The target is the energy transducer TonB from Xanthomonas: PPPAPPAPPLPEDAAPGAPGSAAPSKAPVAGGDRPVPIEGQMRPPRYPSAALRRGDAGDVVVRVDVDATGNPGGVTLVQRSGSRDLDRAAMEAVRHWRFHPAQRNGQPVAGSTDIPFEFKPAQ

The starting nanobody (VHH), numbered sequentially rather than by an antibody scheme: QVQLQESGGGLVEAGGSLRLSCLGSGLRVFFYNFGWFRQAPGKEREFVASITGFGSGKNYADSVKGRFTISRDNAKNTVYLQMSSLKPEDTAVYYCAGQDFLGRQVWGQGTQVTVSS

Predicted structure:
């Protein structure tokens, strides 16, 4: 069956007013209402040796502020893993990523996005 | 195969309540922001509710504020839409949609909600 019609991007941090866009949707390649990491430039965080030895594991969410040129700026923790070493590794990793910047009316603008990481021990 | 499957739709009298569920398969809902959308016959699909910020950020269309609540249960890999004080104008097919941090979207097939007067 045909897939559901294209829908506007999910609203996030929208200003007051109607969410959603009347524009036809496409797979996001060059950002939307928030920044999107560039595939191929998302080097994963290194599992810290001390954390691995302790068996630390968990989920981390970091918020990355991205400027209008696609460079990461501020990085803050939205969800901690319970391990300072894992949290720091995730934060350090995103500092080296590049992003498609957020867009407003077709113009790149600064924005923020939340990036999740899953740390689990290798088998 | 990454899929979303809605359930919980049906026929309900005006003023009644329903809870819609959106079950993820082949994905962890933790890694997605989610929205509910609806489409009545002959109308454009419209936004209903979204849940962002890993459970802390929620947004609602004005027409449903105070009546609908979006939530997620990551352990059950499910997103919910609790609907109360239903009106005939809420009659529509309701769709669940997720978006990962790369902007890639996944949509369910929809569940029919019919509110009789």
């Amino acid at each position: 069956p045909p897939p559901a019609p294209p829908a506007p991007p999910l609203p996030e941090d929208a200003a007051p007013g109607a969410p959603g866009s009347a524009a036809p949707s496409k797979a996001p390649v060059a950002g939307g209402d928030r920044p999107v990491p560039i595939e191929g430039q998302m080097r994963p965080p290194r599992y810290p040796s001390a954390a691995l030895r302790r068996g630390d594991a968990g989920d981390v969410v970091v918020r990355v502020d991205v400027d209008a040129t696609g460079n990461p700026g501020g990085v803050t923790l939205v969800q901690r893993s319970g391990s300072r070493d894992l949290d720091r590794a995730a934060m350090e990793a995103v500092r080296h990523w590049r992003f498609h910047p957020a867009q407003r009316n077709g113009q790149p603008v600064a924005g923020s996005t939340d990036i999740p990481f899953e740390f689990k021990p290798a088998q | 195969q990454v899929q979303l499957q809605e359930s919980g739709g049906g026929l309900v009298e005006a003023g009644g309540s329903l809870r819609l569920s959106c079950l993820g398969s082949g994905l962890r809902v933790f890694f997605y922001n989610f929205g509910w959308f609806r489409q009545a016959p002959g109308k454009e699909r419209e936004f209903v509710a979204s849940i962002t910020g890993f459970g802390s950020g929620k947004n609602y269309a004005d027409s449903v504020k105070g009546r609908f609540t979006i939530s997620r249960d990551n352990a059950k890999n499910t997103v919910y839409l609790q609907m109360s004080s239903l009106k005939p104008e809420d009659t529509a097919v309701y769709y669940c949609a997720g978006q990962d941090f790369l902007g890639r979207q996944v949509w369910g097939q929809g569940t029919q909600v019919t509110v009789s007067s």

All structures and binding outcomes here are computer predictions, not measurements.

## Design 1: F31D/F34R

For binding to the target, F31D/F34R was predicted to be harmful. In the starting nanobody, the first baseline, CDR1 Phe31 rested against the target's Pro116, while Phe34 had no consistent contact. The variant could not be placed reliably on TonB. Aspartate is a poor substitute for a ring against proline, but either swap could have been responsible.

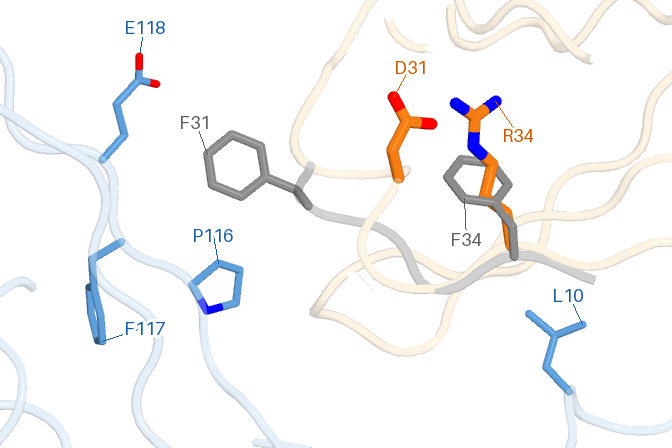
F31D/F34R overlaid on the baseline pose near target Leu10, Pro116 and Glu118, with old side chains gray, new ones orange and target residues blue. These views use one predicted model apiece and draw its polar contacts as dashes; the discussion ignores those that don't recur across predictions.

## Design 2: F101V

With F101V, modelled binding worsened. CDR3 Phe101 had sat against a hydrophobic patch formed by the target's Pro37, Ile115 and Pro116, and with valine no dependable binding geometry emerged. Valine is also nonpolar but shorter, so it may have filled the space less well with the surrounding loops as they then stood.

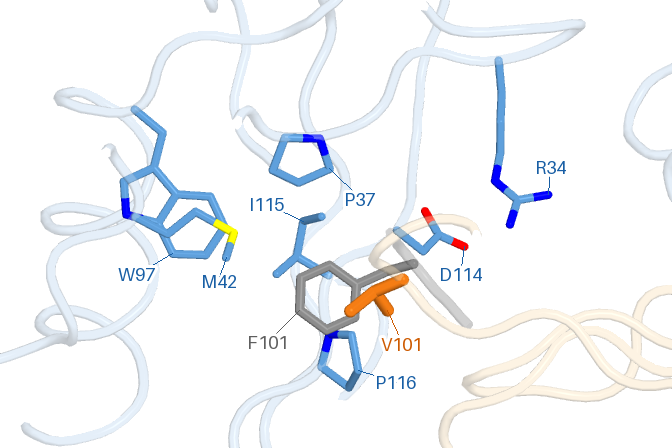
F101V overlaid on the baseline pose by target Pro37, Ile115 and Pro116.

## Design 3: R28F/F101Y

Binding was evaluated for R28F/F101Y, which hurt it in the prediction. CDR1 Arg28 had formed salt bridges with the target's Asp59 and Glu118, something phenylalanine cannot do. Tyrosine at binder position 101 added a hydroxyl where the partners had been nonpolar. The complex became uncertain, and both swaps were plausible causes.

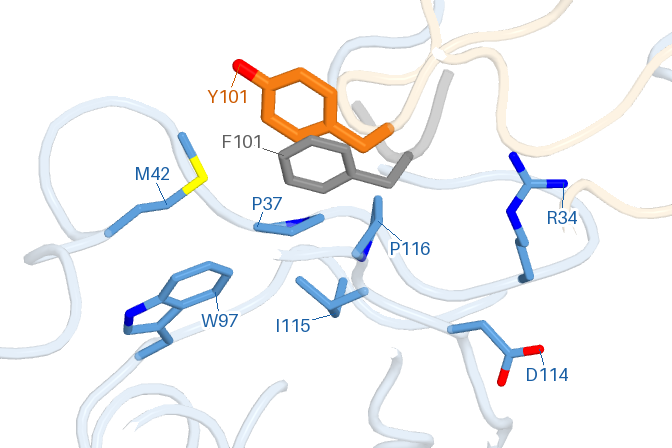
F101Y overlaid on the baseline pose by target Pro37, Met42, Ile115 and Pro116.

## Design 4: T52G/F54G/F101V

Introducing T52G/F54G/F101V raised predicted binding, and this became the baseline. In CDR2, position 52 had no stable contact before or after. Phe54 had covered the target's Val61, Asp114 and Pro116, whereas Gly54 only grazed target Val61 and Gln79. The nanobody shifted on TonB, and its Val101 met Pro37, Ile115 and Pro116 just as Phe101 had.

Since F101V alone had scored worse, its effect apparently depended on context. Perhaps the smaller, more flexible CDR2 allowed a seating that suited valine, though neither glycine was tested alone.

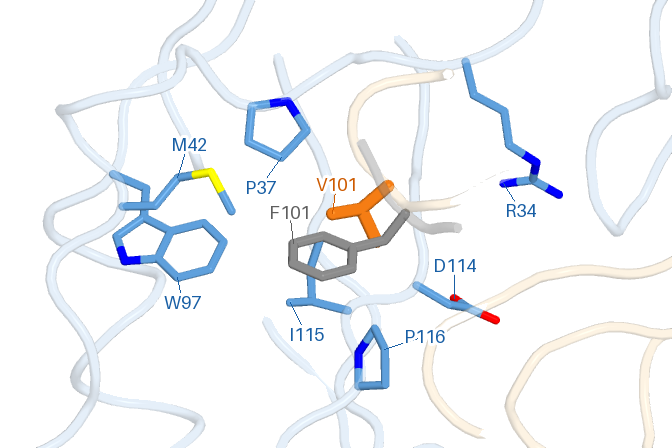
F101V beside target Pro37, Ile115 and Pro116.

## Design 5: G54D/L102P/Q105N

The model estimated that G54D/L102P/Q105N greatly diminished binding, and it found no trustworthy placement. CDR3 Leu102 had nestled against the target's Pro37, Glu39 and Met42, while Gly54 and Gln105 made only glancing contacts, the latter with target Leu10. Proline shortens the side chain and restricts the backbone, making L102P a reasonable suspect, but the charge added at binder position 54 could also have mattered.

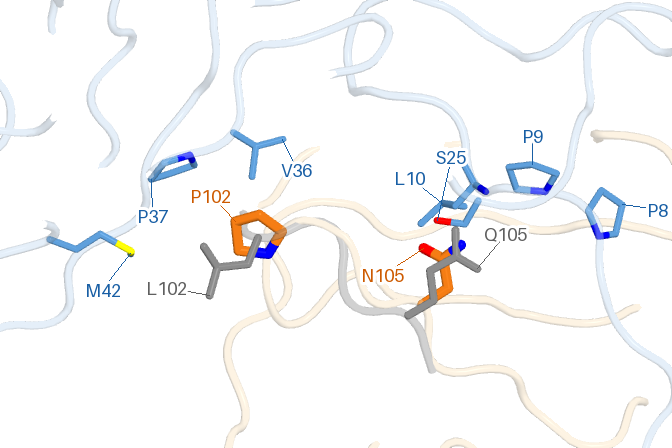
L102P and Q105N overlaid on the baseline pose near target Leu10, Pro37 and Met42.

## Design 6: G98L

In the G98L variant, the predicted hold on the target was much weaker. Gly98, at the base of CDR3, had no steady partner on TonB, so lost contacts did not explain why the complex became unreliable. A side chain here may have crowded the nanobody's own structure and displaced the loop.

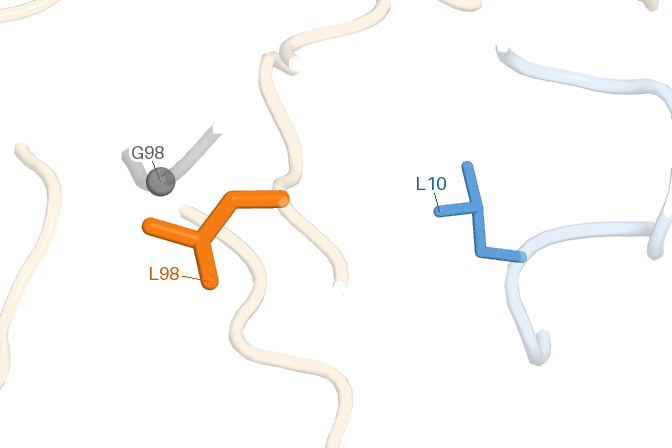
G98L with target Leu10 nearby.

## Design 7: G98S/G103N

For target binding, G98S/G103N was computed to be very harmful. Neither CDR3 glycine had touched TonB consistently, and the variant had no well-defined bound position. Even serine may have been too much at the loop's base, although the accompanying asparagine left that unproven.

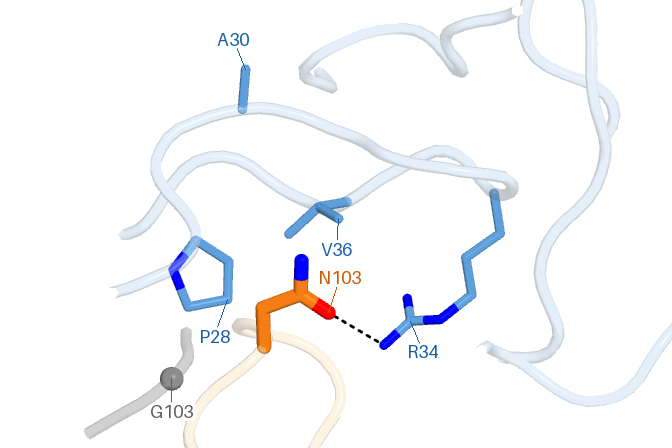
G103N near target Pro28, Ala30, Arg34 and Val36.

## Design 8: G53N/G103P

With G53N/G103P, predicted binding worsened sharply. Again, neither glycine, in CDR2 or CDR3, had a lasting target contact to lose, yet the model could not settle on a complex. Proline might have bent CDR3 unfavorably, or polar asparagine might have suited the nearby target Val61 and Pro116 poorly.

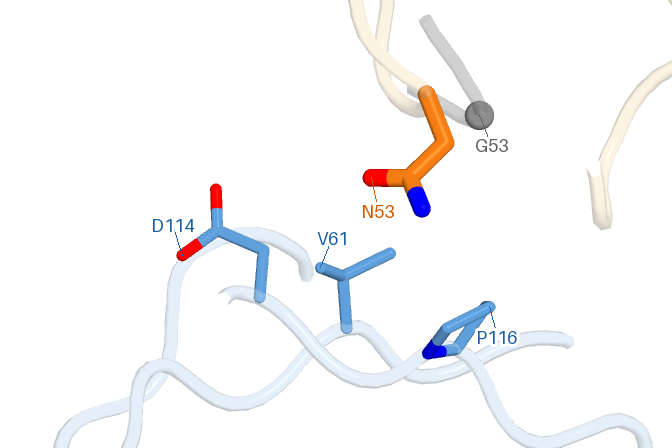
G53N near target Val61, Asp114 and Pro116.

## Design 9: G98V

Binding was next computed for G98V, which hurt it badly. As with leucine, replacing this noncontacting glycine left no credible arrangement on TonB. Leucine and valine had now each scored poorly alone, and serine in a pair, suggesting that the base of CDR3 needed glycine's small size or backbone freedom.

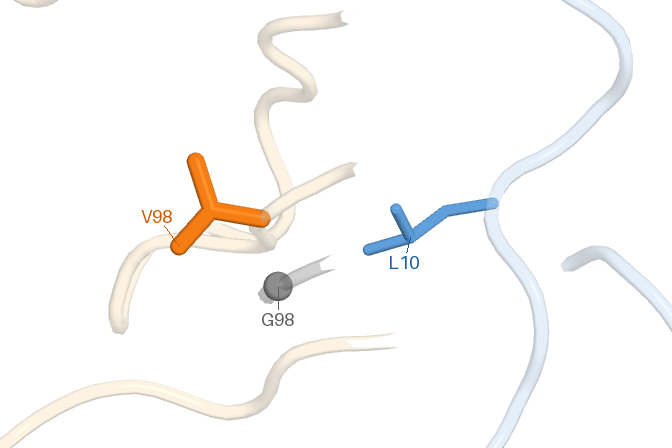
G98V with target Leu10 nearby.

## Design 10: F30R/F34M

Introducing F30R/F34M lowered predicted binding a great deal, leaving the placement unresolved. CDR1 Phe30 had lain across the target's Asp59, Val61 and Pro116, while Phe34 just brushed target Leu10. Arginine might seem a good partner for Asp59, but it gave up a flat ring against a largely nonpolar surface. That was a likely cost, though it could not be separated from the methionine's effect.

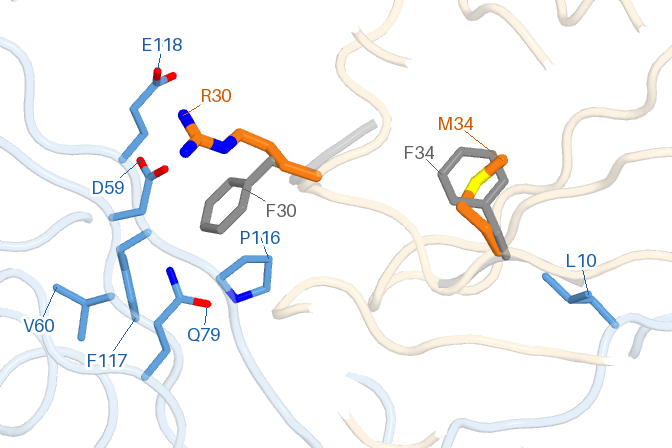
F30R/F34M overlaid on the baseline pose near target Leu10, Asp59, Pro116 and Phe117.

## Design 11: L102S

The model estimated that L102S diminished binding severely. This single swap removed the CDR3 leucine that had leaned on the target's Pro37, Glu39 and Met42, and no convincing complex remained. Small, polar serine presumably could not cover that surface, which also strengthened the suspicion about L102P.

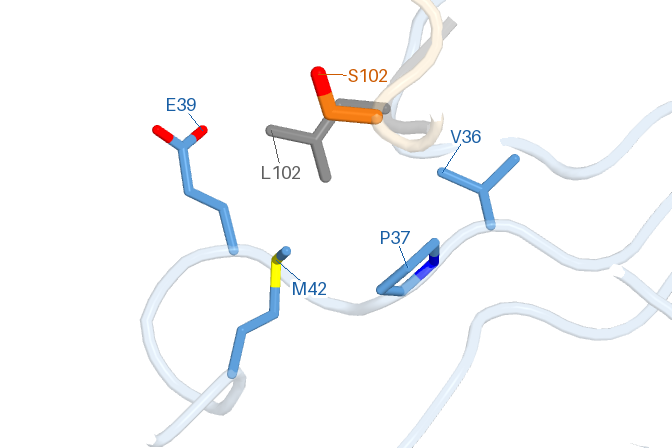
L102S overlaid on the baseline pose by target Val36, Pro37, Glu39 and Met42.

## Design 12: R28K/G52S

In the R28K/G52S variant, the modelled grip on TonB was far weaker and its geometry uncertain. In this baseline, the nanobody's Arg28 lay against target Glu118 and formed a salt bridge with it, while Gly52 had no regular contact. Lysine kept the charge but lacked arginine's broad, hydrogen-bonding guanidinium group. Either that difference or reduced CDR2 flexibility from serine could have explained the result.

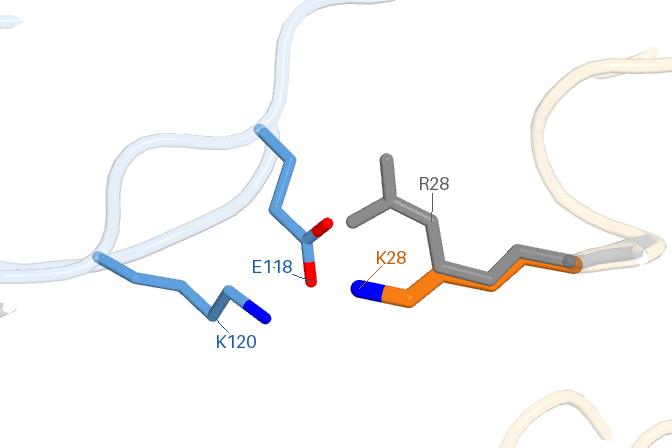
R28K overlaid on the baseline pose near target Glu118 and Lys120.

## Design 13: N33S/G54I/L102S

For binding to TonB, N33S/G54I/L102S was predicted to be highly harmful, with no reliable docking. The nanobody's Asn33 had only skimmed target Leu10, and its Gly54 target Val61 and Gln79. L102S had already caused a large drop alone, so this design said little about the other swaps, beyond that they did not rescue it.

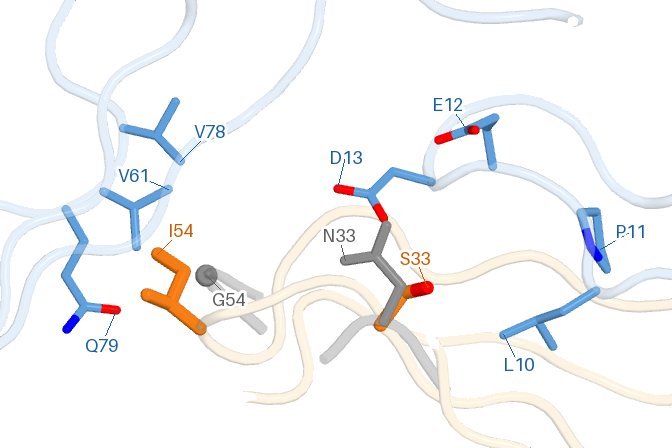
G54I and N33S overlaid on the baseline pose near target Leu10, Val61 and Gln79.

## Design 14: N59Y

With N59Y, computed binding worsened. The nanobody moved on the target, but neither asparagine nor tyrosine at this CDR2 position made a persistent contact. The contacts therefore offered no explanation for the decline.

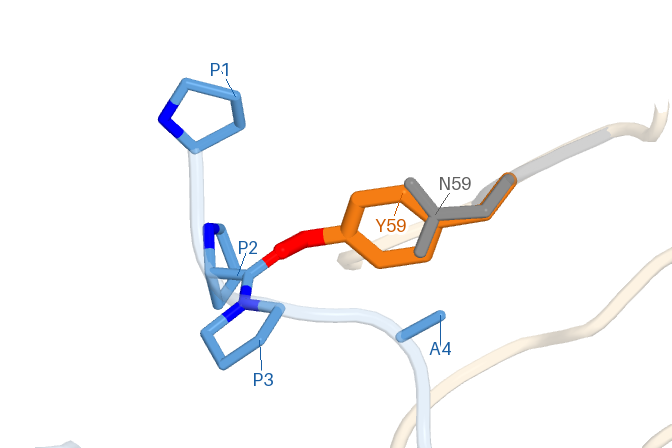
N59Y near target Pro1, Pro2, Pro3 and Ala4, with the earlier binder overlaid on the variant's pose.

## Design 15: G35N/G103R

Binding was evaluated for G35N/G103R, which helped it in the prediction, and both swaps entered the baseline. CDR1 position 35 grazed target Leu10 before and after. In CDR3, where Gly103 had had no steady partner, Arg103 formed a salt bridge with the target's Asp33, hydrogen bonded to the backbone of Arg34, and lay along Gly32, Arg34 and Val36. The pose shifted, and the nanobody's Gln99 gained a hydrogen bond to target Arg34.

Arginine's reach and charge seemed to suit this target loop, despite the nearby like charge of Arg34. The contacts pointed to G103R as the main contributor, but it was not tested alone.

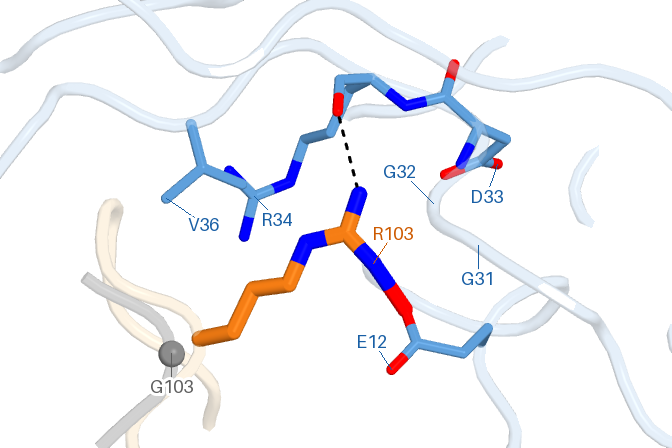
G103R beside target Gly32, Asp33, Arg34 and Val36.

## Design 16: G53F

Introducing G53F raised predicted binding, and it was carried into the baseline. Gly53 had made no stable contact, whereas Phe53 settled against the target's Val61, Asp114 and Pro116. The nanobody shifted again, bringing framework Tyr95 against target Pro8.

This was the same patch that Phe54 had covered in the starting nanobody. An aromatic ring apparently suited this strand surface, and CDR2 could supply one from either position.

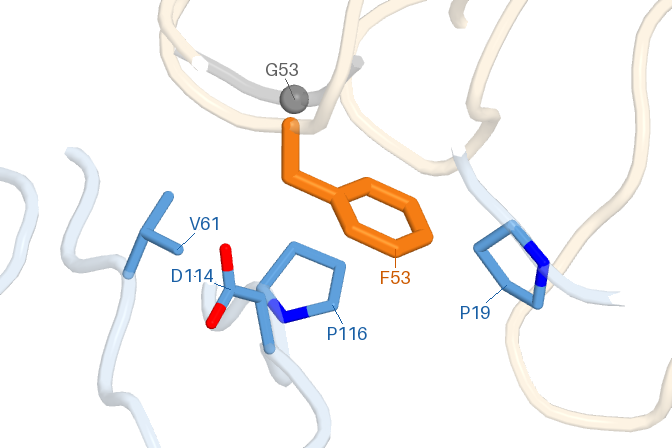
G53F beside target Val61, Asp114 and Pro116.

## Design 17: S50K/D100E

The model estimated that S50K/D100E diminished binding drastically and gave no dependable complex. Neither CDR2 Ser50 nor CDR3 Asp100 had a consistent target contact in this baseline, although Asp100 had hydrogen bonded to target Arg34 in the starting design. The longer side chains may have disturbed the loops, but the contacts did not show a cause.

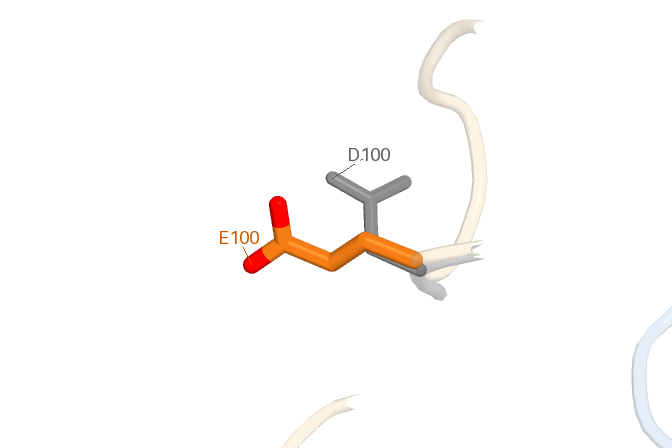
D100E overlaid on the baseline pose, with no target residue close enough to draw.

## Design 18: R28H

In the R28H variant, the predicted hold on TonB was much weaker, and the placement became unclear. The nanobody's Arg28 had still been paired with target Glu118. Histidine is shorter and mostly uncharged at neutral pH, so it probably could not maintain the salt bridge. This single swap gave the clearest evidence that Arg28 mattered.

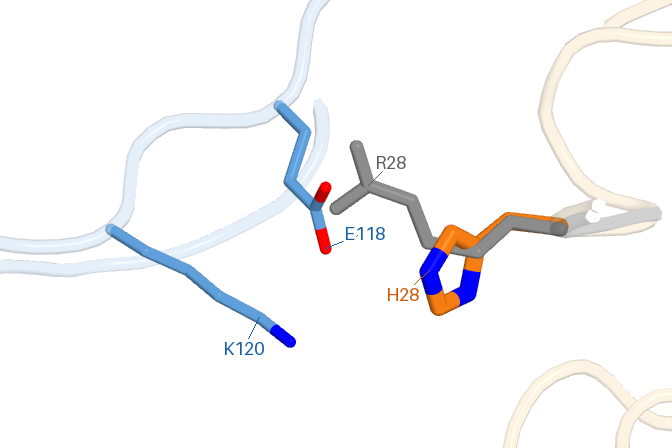
R28H overlaid on the baseline pose near target Glu118 and Lys120.

## The resulting nanobody

The best overall was design 16, carrying G35N/T52G/G53F/F54G/F101V/G103R. It was predicted to bind far better than the start, with a confidently modelled interface.

Its sequence was: QVQLQESGGGLVEAGGSLRLSCLGSGLRVFFYNFNWFRQAPGKEREFVASIGFGGSGKNYADSVKGRFTISRDNAKNTVYLQMSSLKPEDTAVYYCAGQDVLRRQVWGQGTQVTVSS

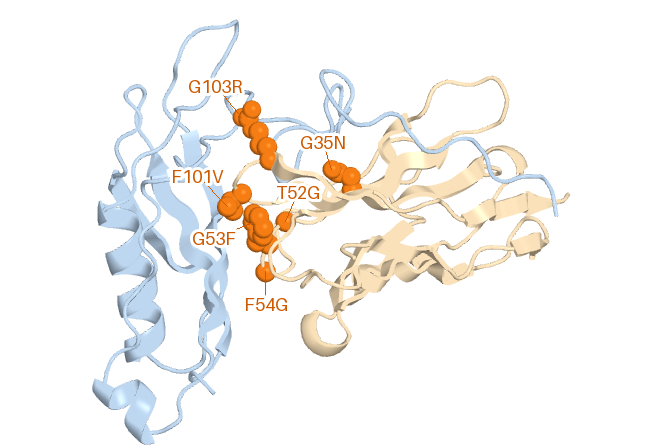
The whole final complex, with TonB pale blue, the nanobody pale orange and side chains that differ from the start as orange spheres.

## What the predictions favored on TonB

The predictions favored nonpolar side chains gathered around the target's Pro116. The nanobody's Phe30, Phe31, Phe53 and Val101 all touched it, with Phe30 and Phe53 also covering target Val61, and Val101 reaching Pro37 and Ile115. Valine was accepted at binder position 101 only alongside the CDR2 glycine swaps. Next door, position 102 appeared to need a sizeable hydrophobic residue such as leucine against target Pro37 and Met42. Framework Arg45, Tyr95 and Trp107 added contact with target Pro8, though none was varied.

Around that core, the predictions favored arginines facing acidic target residues: Arg28 with Glu118, and Arg103 with Asp33 and the backbone of Arg34.

The clearest things to avoid, from single swaps, were histidine at binder position 28, serine at 102, leucine or valine in place of Gly98 and, less severely, tyrosine at 59. Charged replacements for Phe30 and Phe31, and prolines at 102 or 103, also scored poorly, but only appeared in combinations. Having no target contact did not make a position safe to change.